Client: The target is the Clp protease ClpS from an Acidobacteriota bacterium: MTQTITRKEREDRSLEEKAPLFNVVLLNDDDHSYDYVIEMLQKIFCFSWQQAYDHAVEVDFTGRTILITCGLEEAQFARDQVHSYGVDHRIPHCRGSMSAIIEPAEPSAS
The starting minibinder is: MFFFANFSPEEMAKFLRFNYRVAEQYGDEDAAELFANILELLEESGGDSDAVEKIRYILKEILLKRQQ

Predicted structure:
């Protein structure tokens, strides 16, 4: 069966190519306090206290939270800011910043 | 200590665009408008030192209000 690669198939893909989006995901660890997470999220993302708290709860309970969905350049900026924020001085064994990852934002959740 | 205290004009622009995107995603229209206006100030100034200083002051006030 010959593959039908038509201009209509390319046009259907154009919505996906026009603005590929990425999730910036904060990952849980045991080395950072709630106060650290809230403070970091408020300073990097300019979240309100409530928004930052909601993310802190979600990452604590589920292991991850999506902070923003955006283009690759902004996603890289956000990840770099999280990785450069610093240690939690409230926790003596803390060795560095929290971890964030970038993943493709896929609409296939259905 | 505020994260943006030592940003170059280019770094400041990235920070402002990023935070505009964040505000937009979370439906915070007031914040989105604020960041868009600040970014316009920076771009129109060409990164002038007086403009950057004013922007740092504005951002400091925003963050202080949000940290409550």
């Amino acid at each position: 069966m010959t593959q039908t690669i038509t201009r209509k198939e390319r046009e259907d893909r154009s919505l996906e190519e026009k603005a590929p989006l990425f999730n910036v995901v904060l990952l849980n660890d045991d080395d950072h306090s709630y106060d650290y997470v809230i403070e970091m999220l408020q300073k990097i993302f300019c979240f309100s206290w409530q928004q930052a708290y909601d993310h802190a709860v979600e990452v604590d309970f589920t292991g991850r939270t999506i902070l923003i969905t955006c283009g690759l350049e902004e996603a890289q900026f956000a990840r770099d800011q999280v990785h450069s924020y610093g240690v939690d001085h409230r926790i003596p064994h803390c060795r560095g910043s929290m971890s964030a990852i970038i993943e493709p934002a896929e609409p296939s959740a259905s | 200590m505020f994260f943006f205290a030592n940003f170059s004009p280019e770094e400041m622009a990235k920070f402002l665009r990023f935070n505009y995107r964040v505000a937009e995603q979370y439906g915070d229209e007031d914040a989105a408008e604020l960041f868009a206006n600040i970014l316009e100030l920076l771009e129109e100034s060409g990164g002038d030192s007086d403009a950057v200083e004013k922007i740092r002051y504005i951002l400091k006030e925003i963050l202080l209000k949000r940290q409550q």

Consultant: Every structure and binding outcome here is a prediction from modelled complexes, not a measurement.

Client: How does M to S at position 1 of the binder affect affinity?

Consultant: It has no discernible effect on predicted affinity. The model cannot place the binder reliably with either residue in this terminal loop, so the starting design remains the incumbent, our best so far.

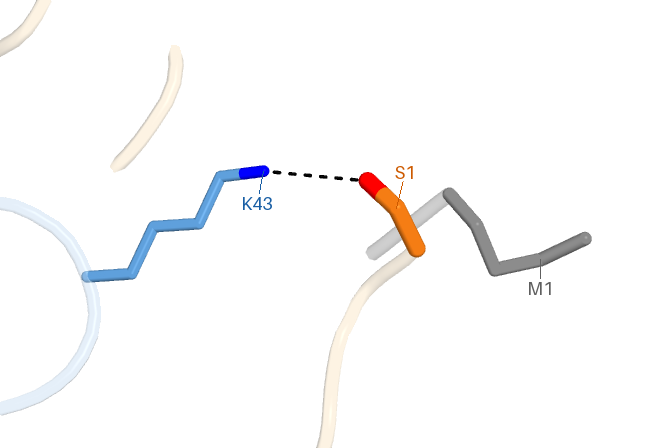
M to S at position 1 near the target's K43, with the old side chain gray, the new one orange and target residues blue. Throughout, dashed lines are the polar contacts of just the one model drawn; some don't hold up in repeat predictions, and the text doesn't count them.

Client: What does F to Y at position 15 do to complex formation?

Consultant: Complex formation is predicted to be favoured, and this mutant becomes the incumbent. The binder now has a credible pose, with Y15, in its first helix, lying against the target's I44, C46 and F77 and hydrogen bonding to the backbone of K43. The added hydroxyl plausibly anchors a ring already suited to this hydrophobic patch.

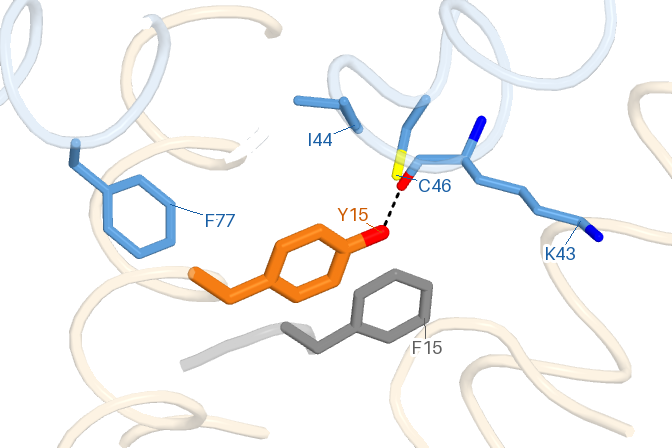
F to Y at position 15, with the target's K43, I44, C46 and F77.

Client: Does Q to T at position 25 tighten or loosen the modelled complex?

Consultant: Neither, so the incumbent stays. From the first helix, Q25 touches the target's strand at I68 and T69 and hydrogen bonds to the T69 backbone. The shorter threonine keeps only I68, and the binder's F18 and V22 shed some contacts, apparently at little cost.

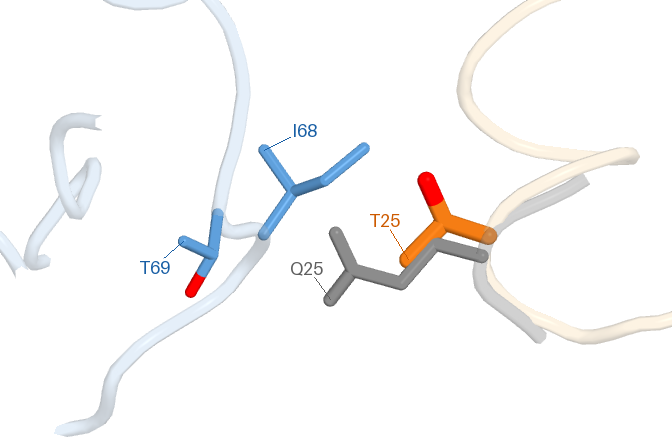
Q to T at position 25, with the target's I68 and T69.

Client: Is the binder worse than the incumbent if it now takes M to S at position 1?

Consultant: No, it is predicted to bind better, and the serine is kept alongside Y15. Neither residue touches the target consistently, so the contacts do not explain the gain. A substitution that did nothing for the starting design can evidently matter in another background.

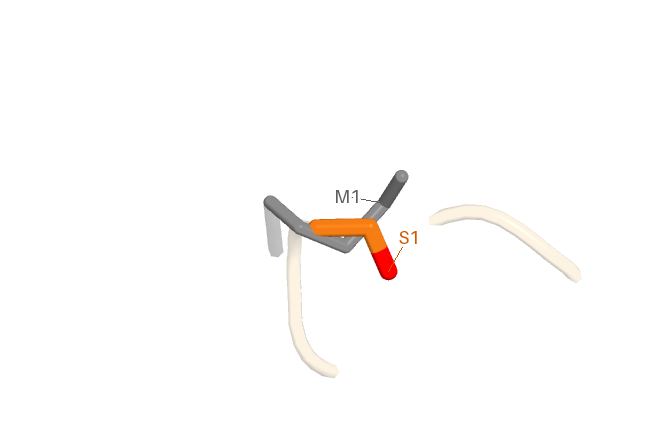
M to S at position 1, with no target residue close enough to draw.

Client: Evaluate the effect of K to I at position 14 on affinity.

Consultant: Predicted affinity decreases, and the lysine stays. K14, in the first helix, rests against the target's F77, whereas with isoleucine the model no longer settles on a pose. That leaves no contacts from which to read a cause.

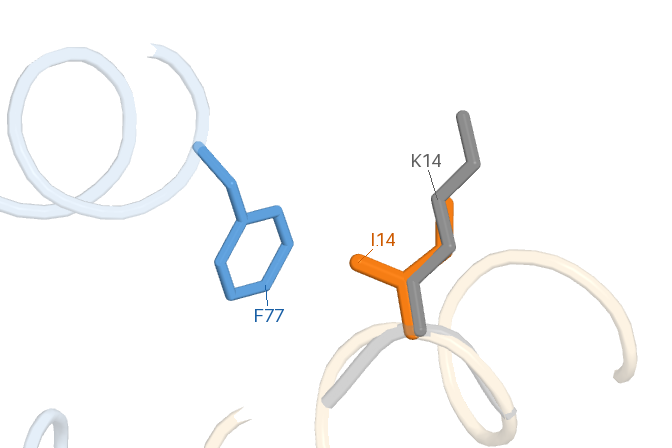
K to I at position 14, laid onto the earlier design's pose, with the target's F77.

Client: What is the outcome of Y to F at position 26 for complex formation?

Consultant: It is predicted to leave complex formation unaffected, so Y26 remains. Either ring, late in the first helix, meets the target's F47. Removing the hydroxyl removes a hydrogen bond to the target's L67 backbone, and the binder's V22 slips off the target's F45 and F47. That bond seems dispensable here.

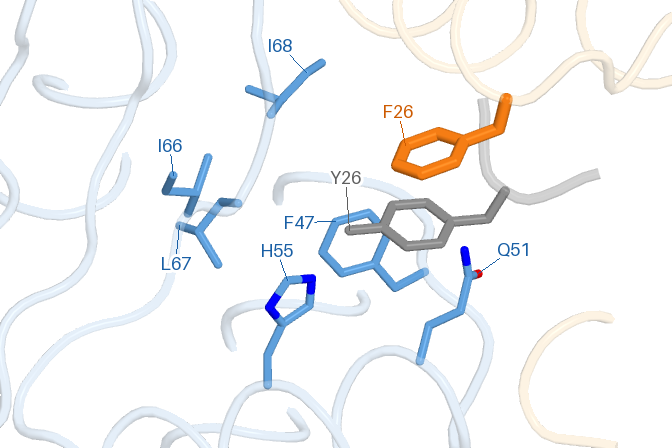
Y to F at position 26, with target residues including F47, H55 and L67.

Client: In the model, does F to L at position 18 tighten or loosen the complex?

Consultant: It tightens the modelled complex greatly, making this mutant the incumbent. F18, midway along the first helix, touches the target's I44, F45, I68, E74, F77 and A78; leucine keeps only F45, F77 and A78. Meanwhile the binder's F3 gains the target's Q81, F7 gains F77, and N19 gains F45. The smaller hydrophobic side chain probably fits better and lets its neighbours settle.

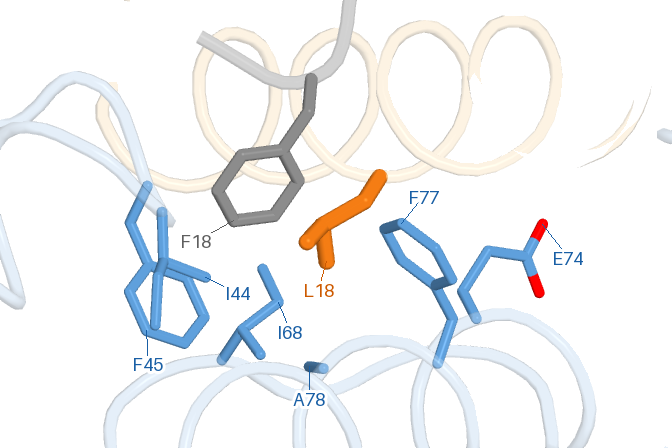
F to L at position 18, with the target's I44, F45, I68, E74, F77 and A78.

Client: Does G to A at position 47 make a worse binder than the incumbent?

Consultant: No, it is predicted to bind about the same, and is not kept. This loop position makes no lasting target contact either way. The binder's E11 picks up the target's F77, without evident benefit.

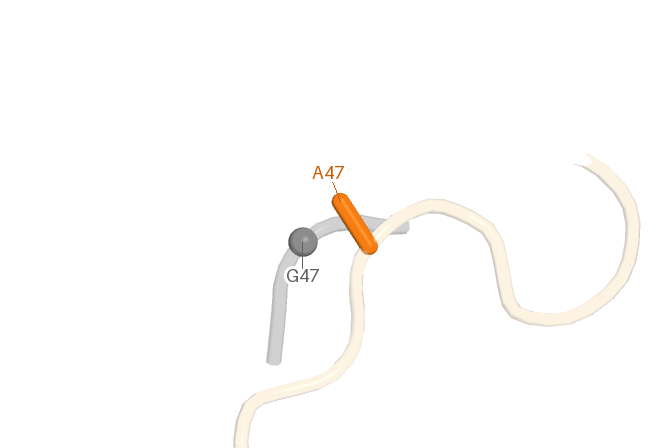
G to A at position 47, with no target residue close enough to draw.

Client: How does K to I at position 14 affect affinity in the present incumbent?

Consultant: There is no discernible effect on predicted affinity, so K14 stays. Isoleucine keeps the target's F77 and adds E73 and E74, with which the binder's R17 forms salt bridges. However, the binder's Q25 and Y26 lose their hydrogen bonds to the target's backbone. Perhaps L18 steadies the interface enough to tolerate a substitution that previously upset it.

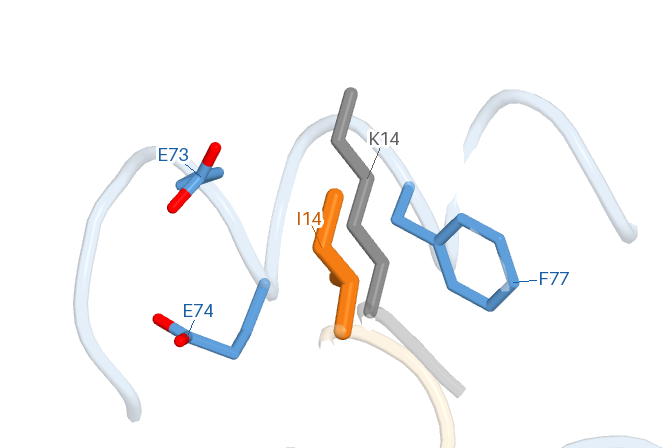
K to I at position 14, with the target's E73, E74 and F77.

Client: Predict the outcome of F to L at position 35 on complex formation.

Consultant: Complex formation is predicted to be disfavoured, so the incumbent holds. F35 reaches from the second helix to C46 in a target loop, and leucine seems too short to do so. The binder's L63 also loses the target's K43, while Y26 trades its bond to the target's L67 for contact with Q51.

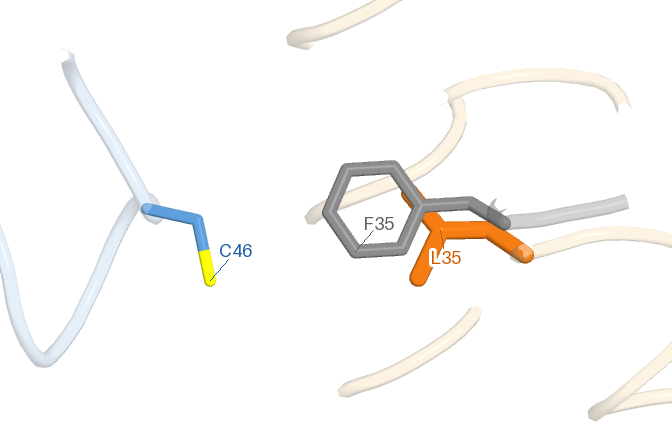
F to L at position 35, with the target's C46.

Client: Does F to D at position 3 tighten or loosen the complex?

Consultant: Neither; the modelled complex is about as tight, and F3 stays. From the opening loop, F3 covers the target's K43, I44, Q81 and Y85, all of which aspartate gives up. The binder's F2 moves onto K43, I44 and Y85, so a spare aromatic neighbour probably masks the loss.

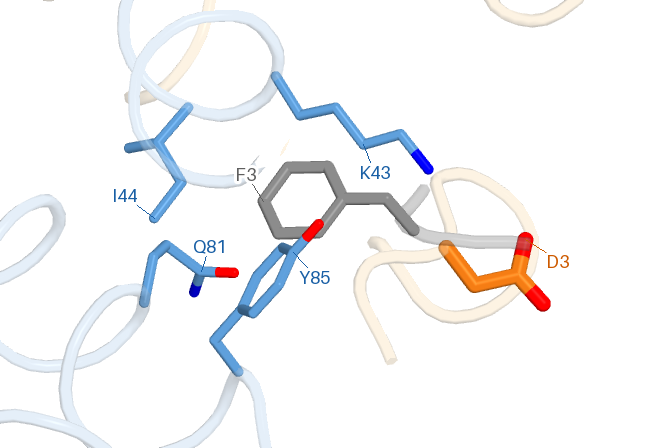
F to D at position 3, with the target's K43, I44, Q81 and Y85.

Client: Is the binder worse than the incumbent after N to D at position 37?

Consultant: No, predicted binding is about the same, and N37 stays. Neither residue at this second-helix position engages the target steadily, so the new charge probably has little to act on.

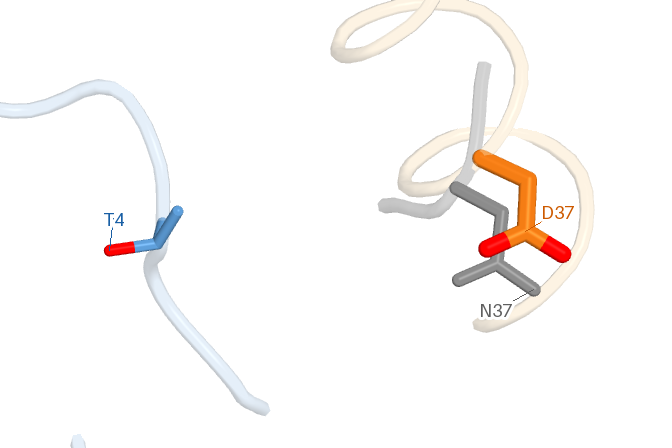
N to D at position 37, with the target's T4.

Client: What effect does E to Y at position 43 have on affinity?

Consultant: None is discernible in the prediction, and the incumbent is unchanged. Like glutamate, tyrosine finds no stable target contact from this part of the second helix. The binder's R17 gains salt bridges to the target's E73 and E74, to no apparent advantage.

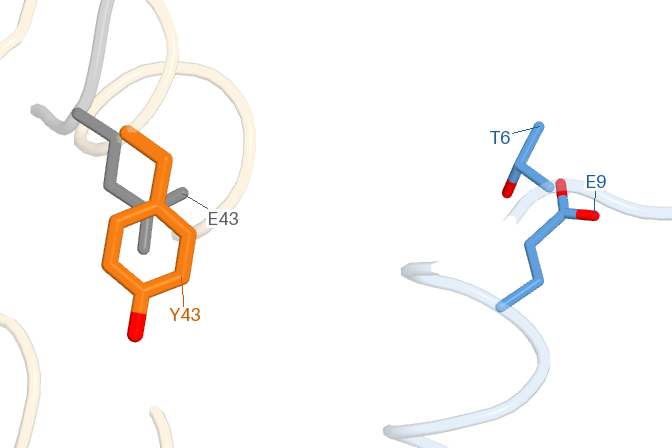
E to Y at position 43, with the target's T6 and E9.

Client: And E to R at position 43, for complex formation?

Consultant: Complex formation is predicted to be unaffected, so E43 remains. Arginine makes no persistent contact either, though the binder's R17 pairs with the target's E74. Acidic, aromatic and basic side chains all seem acceptable here.

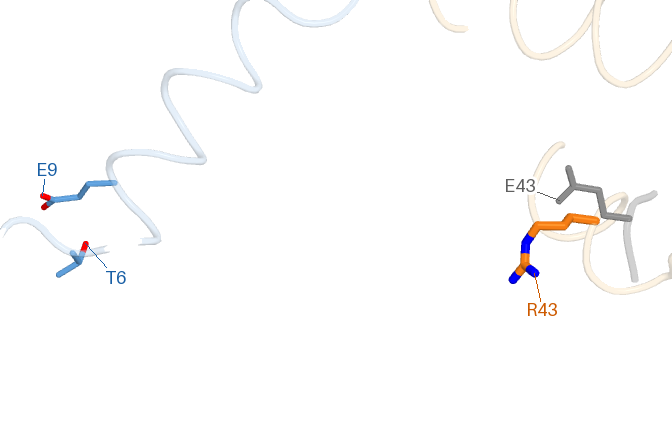
E to R at position 43, with the target's T6 and E9.

Client: Is the modelled complex tighter or looser with L to Y at position 63?

Consultant: It is looser in the model, so leucine is retained. L63, in the third helix, nestles against the target's K43 and C46. Tyrosine touches Q42 and K43 but leaves C46, suggesting that the larger ring cannot occupy the same niche.

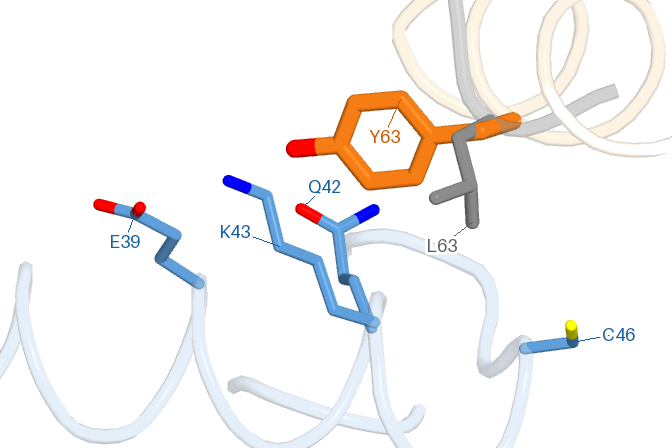
L to Y at position 63, with the target's E39, Q42, K43 and C46.

Client: Does L to K at position 63 give a worse binder than the incumbent?

Consultant: Yes, it is predicted to bind far worse, and is dropped. Lysine swaps leucine's contacts for a hydrogen bond to the target's Q42 backbone. Despite new contacts elsewhere, the binder's Y15 loses the target's I44, F35 loses C46, and Y26 loses its bond to L67. Both replacements for L63 abandon C46, and a positive charge near the target's K43 may add to the penalty.

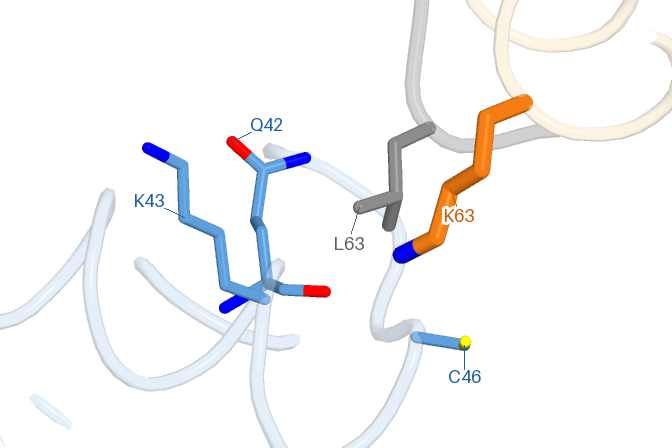
L to K at position 63, with the target's Q42, K43 and C46.

Client: Evaluate K to E at position 14 for its effect on affinity.

Consultant: Predicted affinity shows no discernible change, so the incumbent stands. Glutamate leans on the target's F77 just as lysine does, which suggests that the contact uses the side chain's carbon stem and that charge matters little.

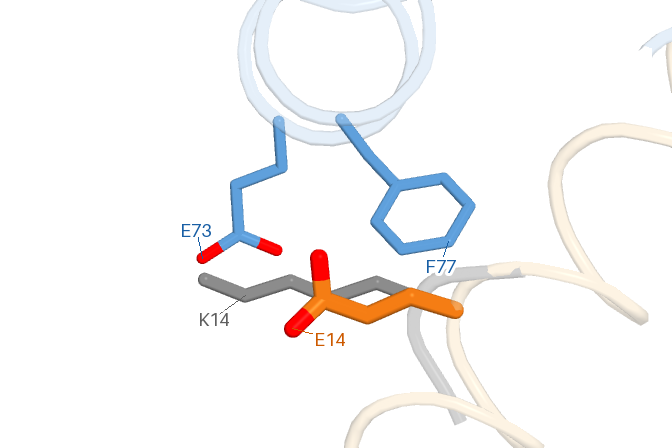
K to E at position 14, with the target's E73 and F77.

Client: How does E to K at position 40 affect complex formation?

Consultant: It is predicted to make no difference, and is not adopted. Neither residue holds a target contact from this second-helix site. The binder's K14 gains the target's E73 and R17 forms a salt bridge with E74, again without an evident return.

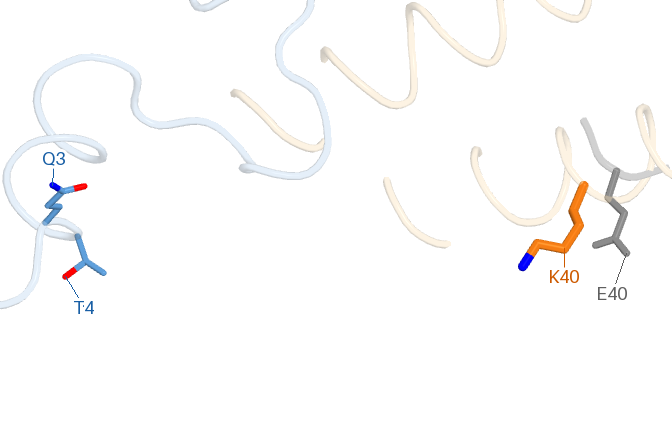
E to K at position 40, with the target's Q3 and T4.

Client: Does E to D at position 33 tighten or loosen the complex?

Consultant: Neither; the modelled complex is essentially unchanged, and E33 stays. The substitution shortens a second-helix side chain and keeps its charge, with no regular target contact before or after.

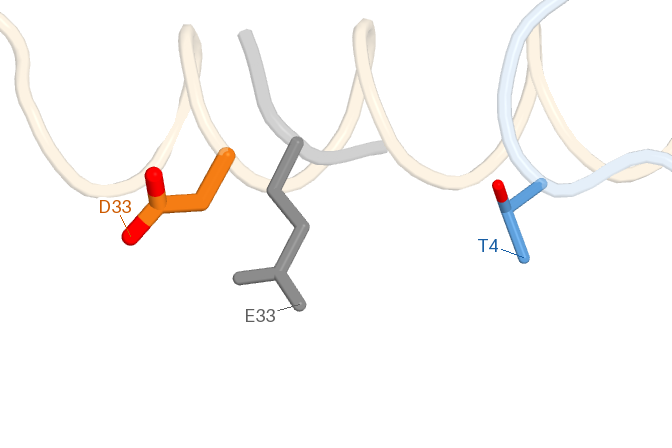
E to D at position 33, with the target's T4.

Client: Which design is best overall?

Consultant: The incumbent, with M to S at position 1, F to Y at position 15 and F to L at position 18. It has a confidently modelled interface and is predicted to bind far better than the start: SFFFANFSPEEMAKYLRLNYRVAEQYGDEDAAELFANILELLEESGGDSDAVEKIRYILKEILLKRQQ

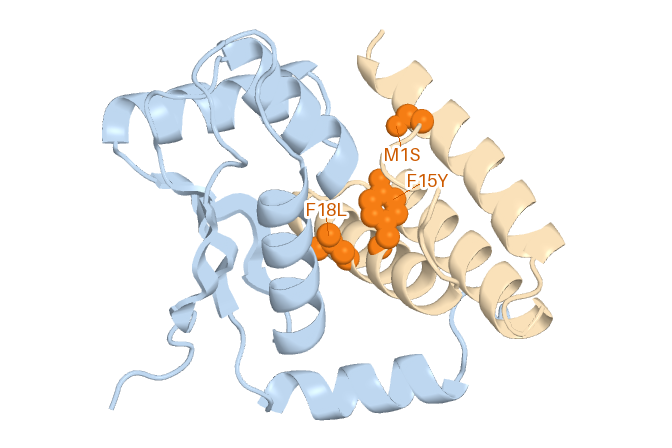
The final complex, with the target pale blue, the binder pale orange and the side chains that differ from the start as orange spheres.

Client: What does this target want from a binder?

Consultant: The predictions favour a first helix laid along the target's hydrophobic surface around I44, F45, F47, I68 and F77. On the binder, they favour tyrosine at 15, able to both pack and bond to the target's K43 backbone, and leucine over the bulkier phenylalanine at 18. The binder's N19, R21, V22, Q25 and Y26 extend this face, though the hydrogen bonds from 25 and 26 each appear expendable.

The target's C46 is best flanked by the binder's F35 and L63, with N19 and R66 bonding to its backbone. An aromatic residue at binder position 2 or 3 seems useful near the target's I44 and Y85, and serine is favoured at 1 for reasons the contacts leave open.

The predictions argue against shrinking F35, or enlarging or charging L63. Binder position 14 is tolerant once L18 is present, while the substitutions at 33, 37, 40, 43 and 47, and extra salt bridges from R17, bring no predicted gain.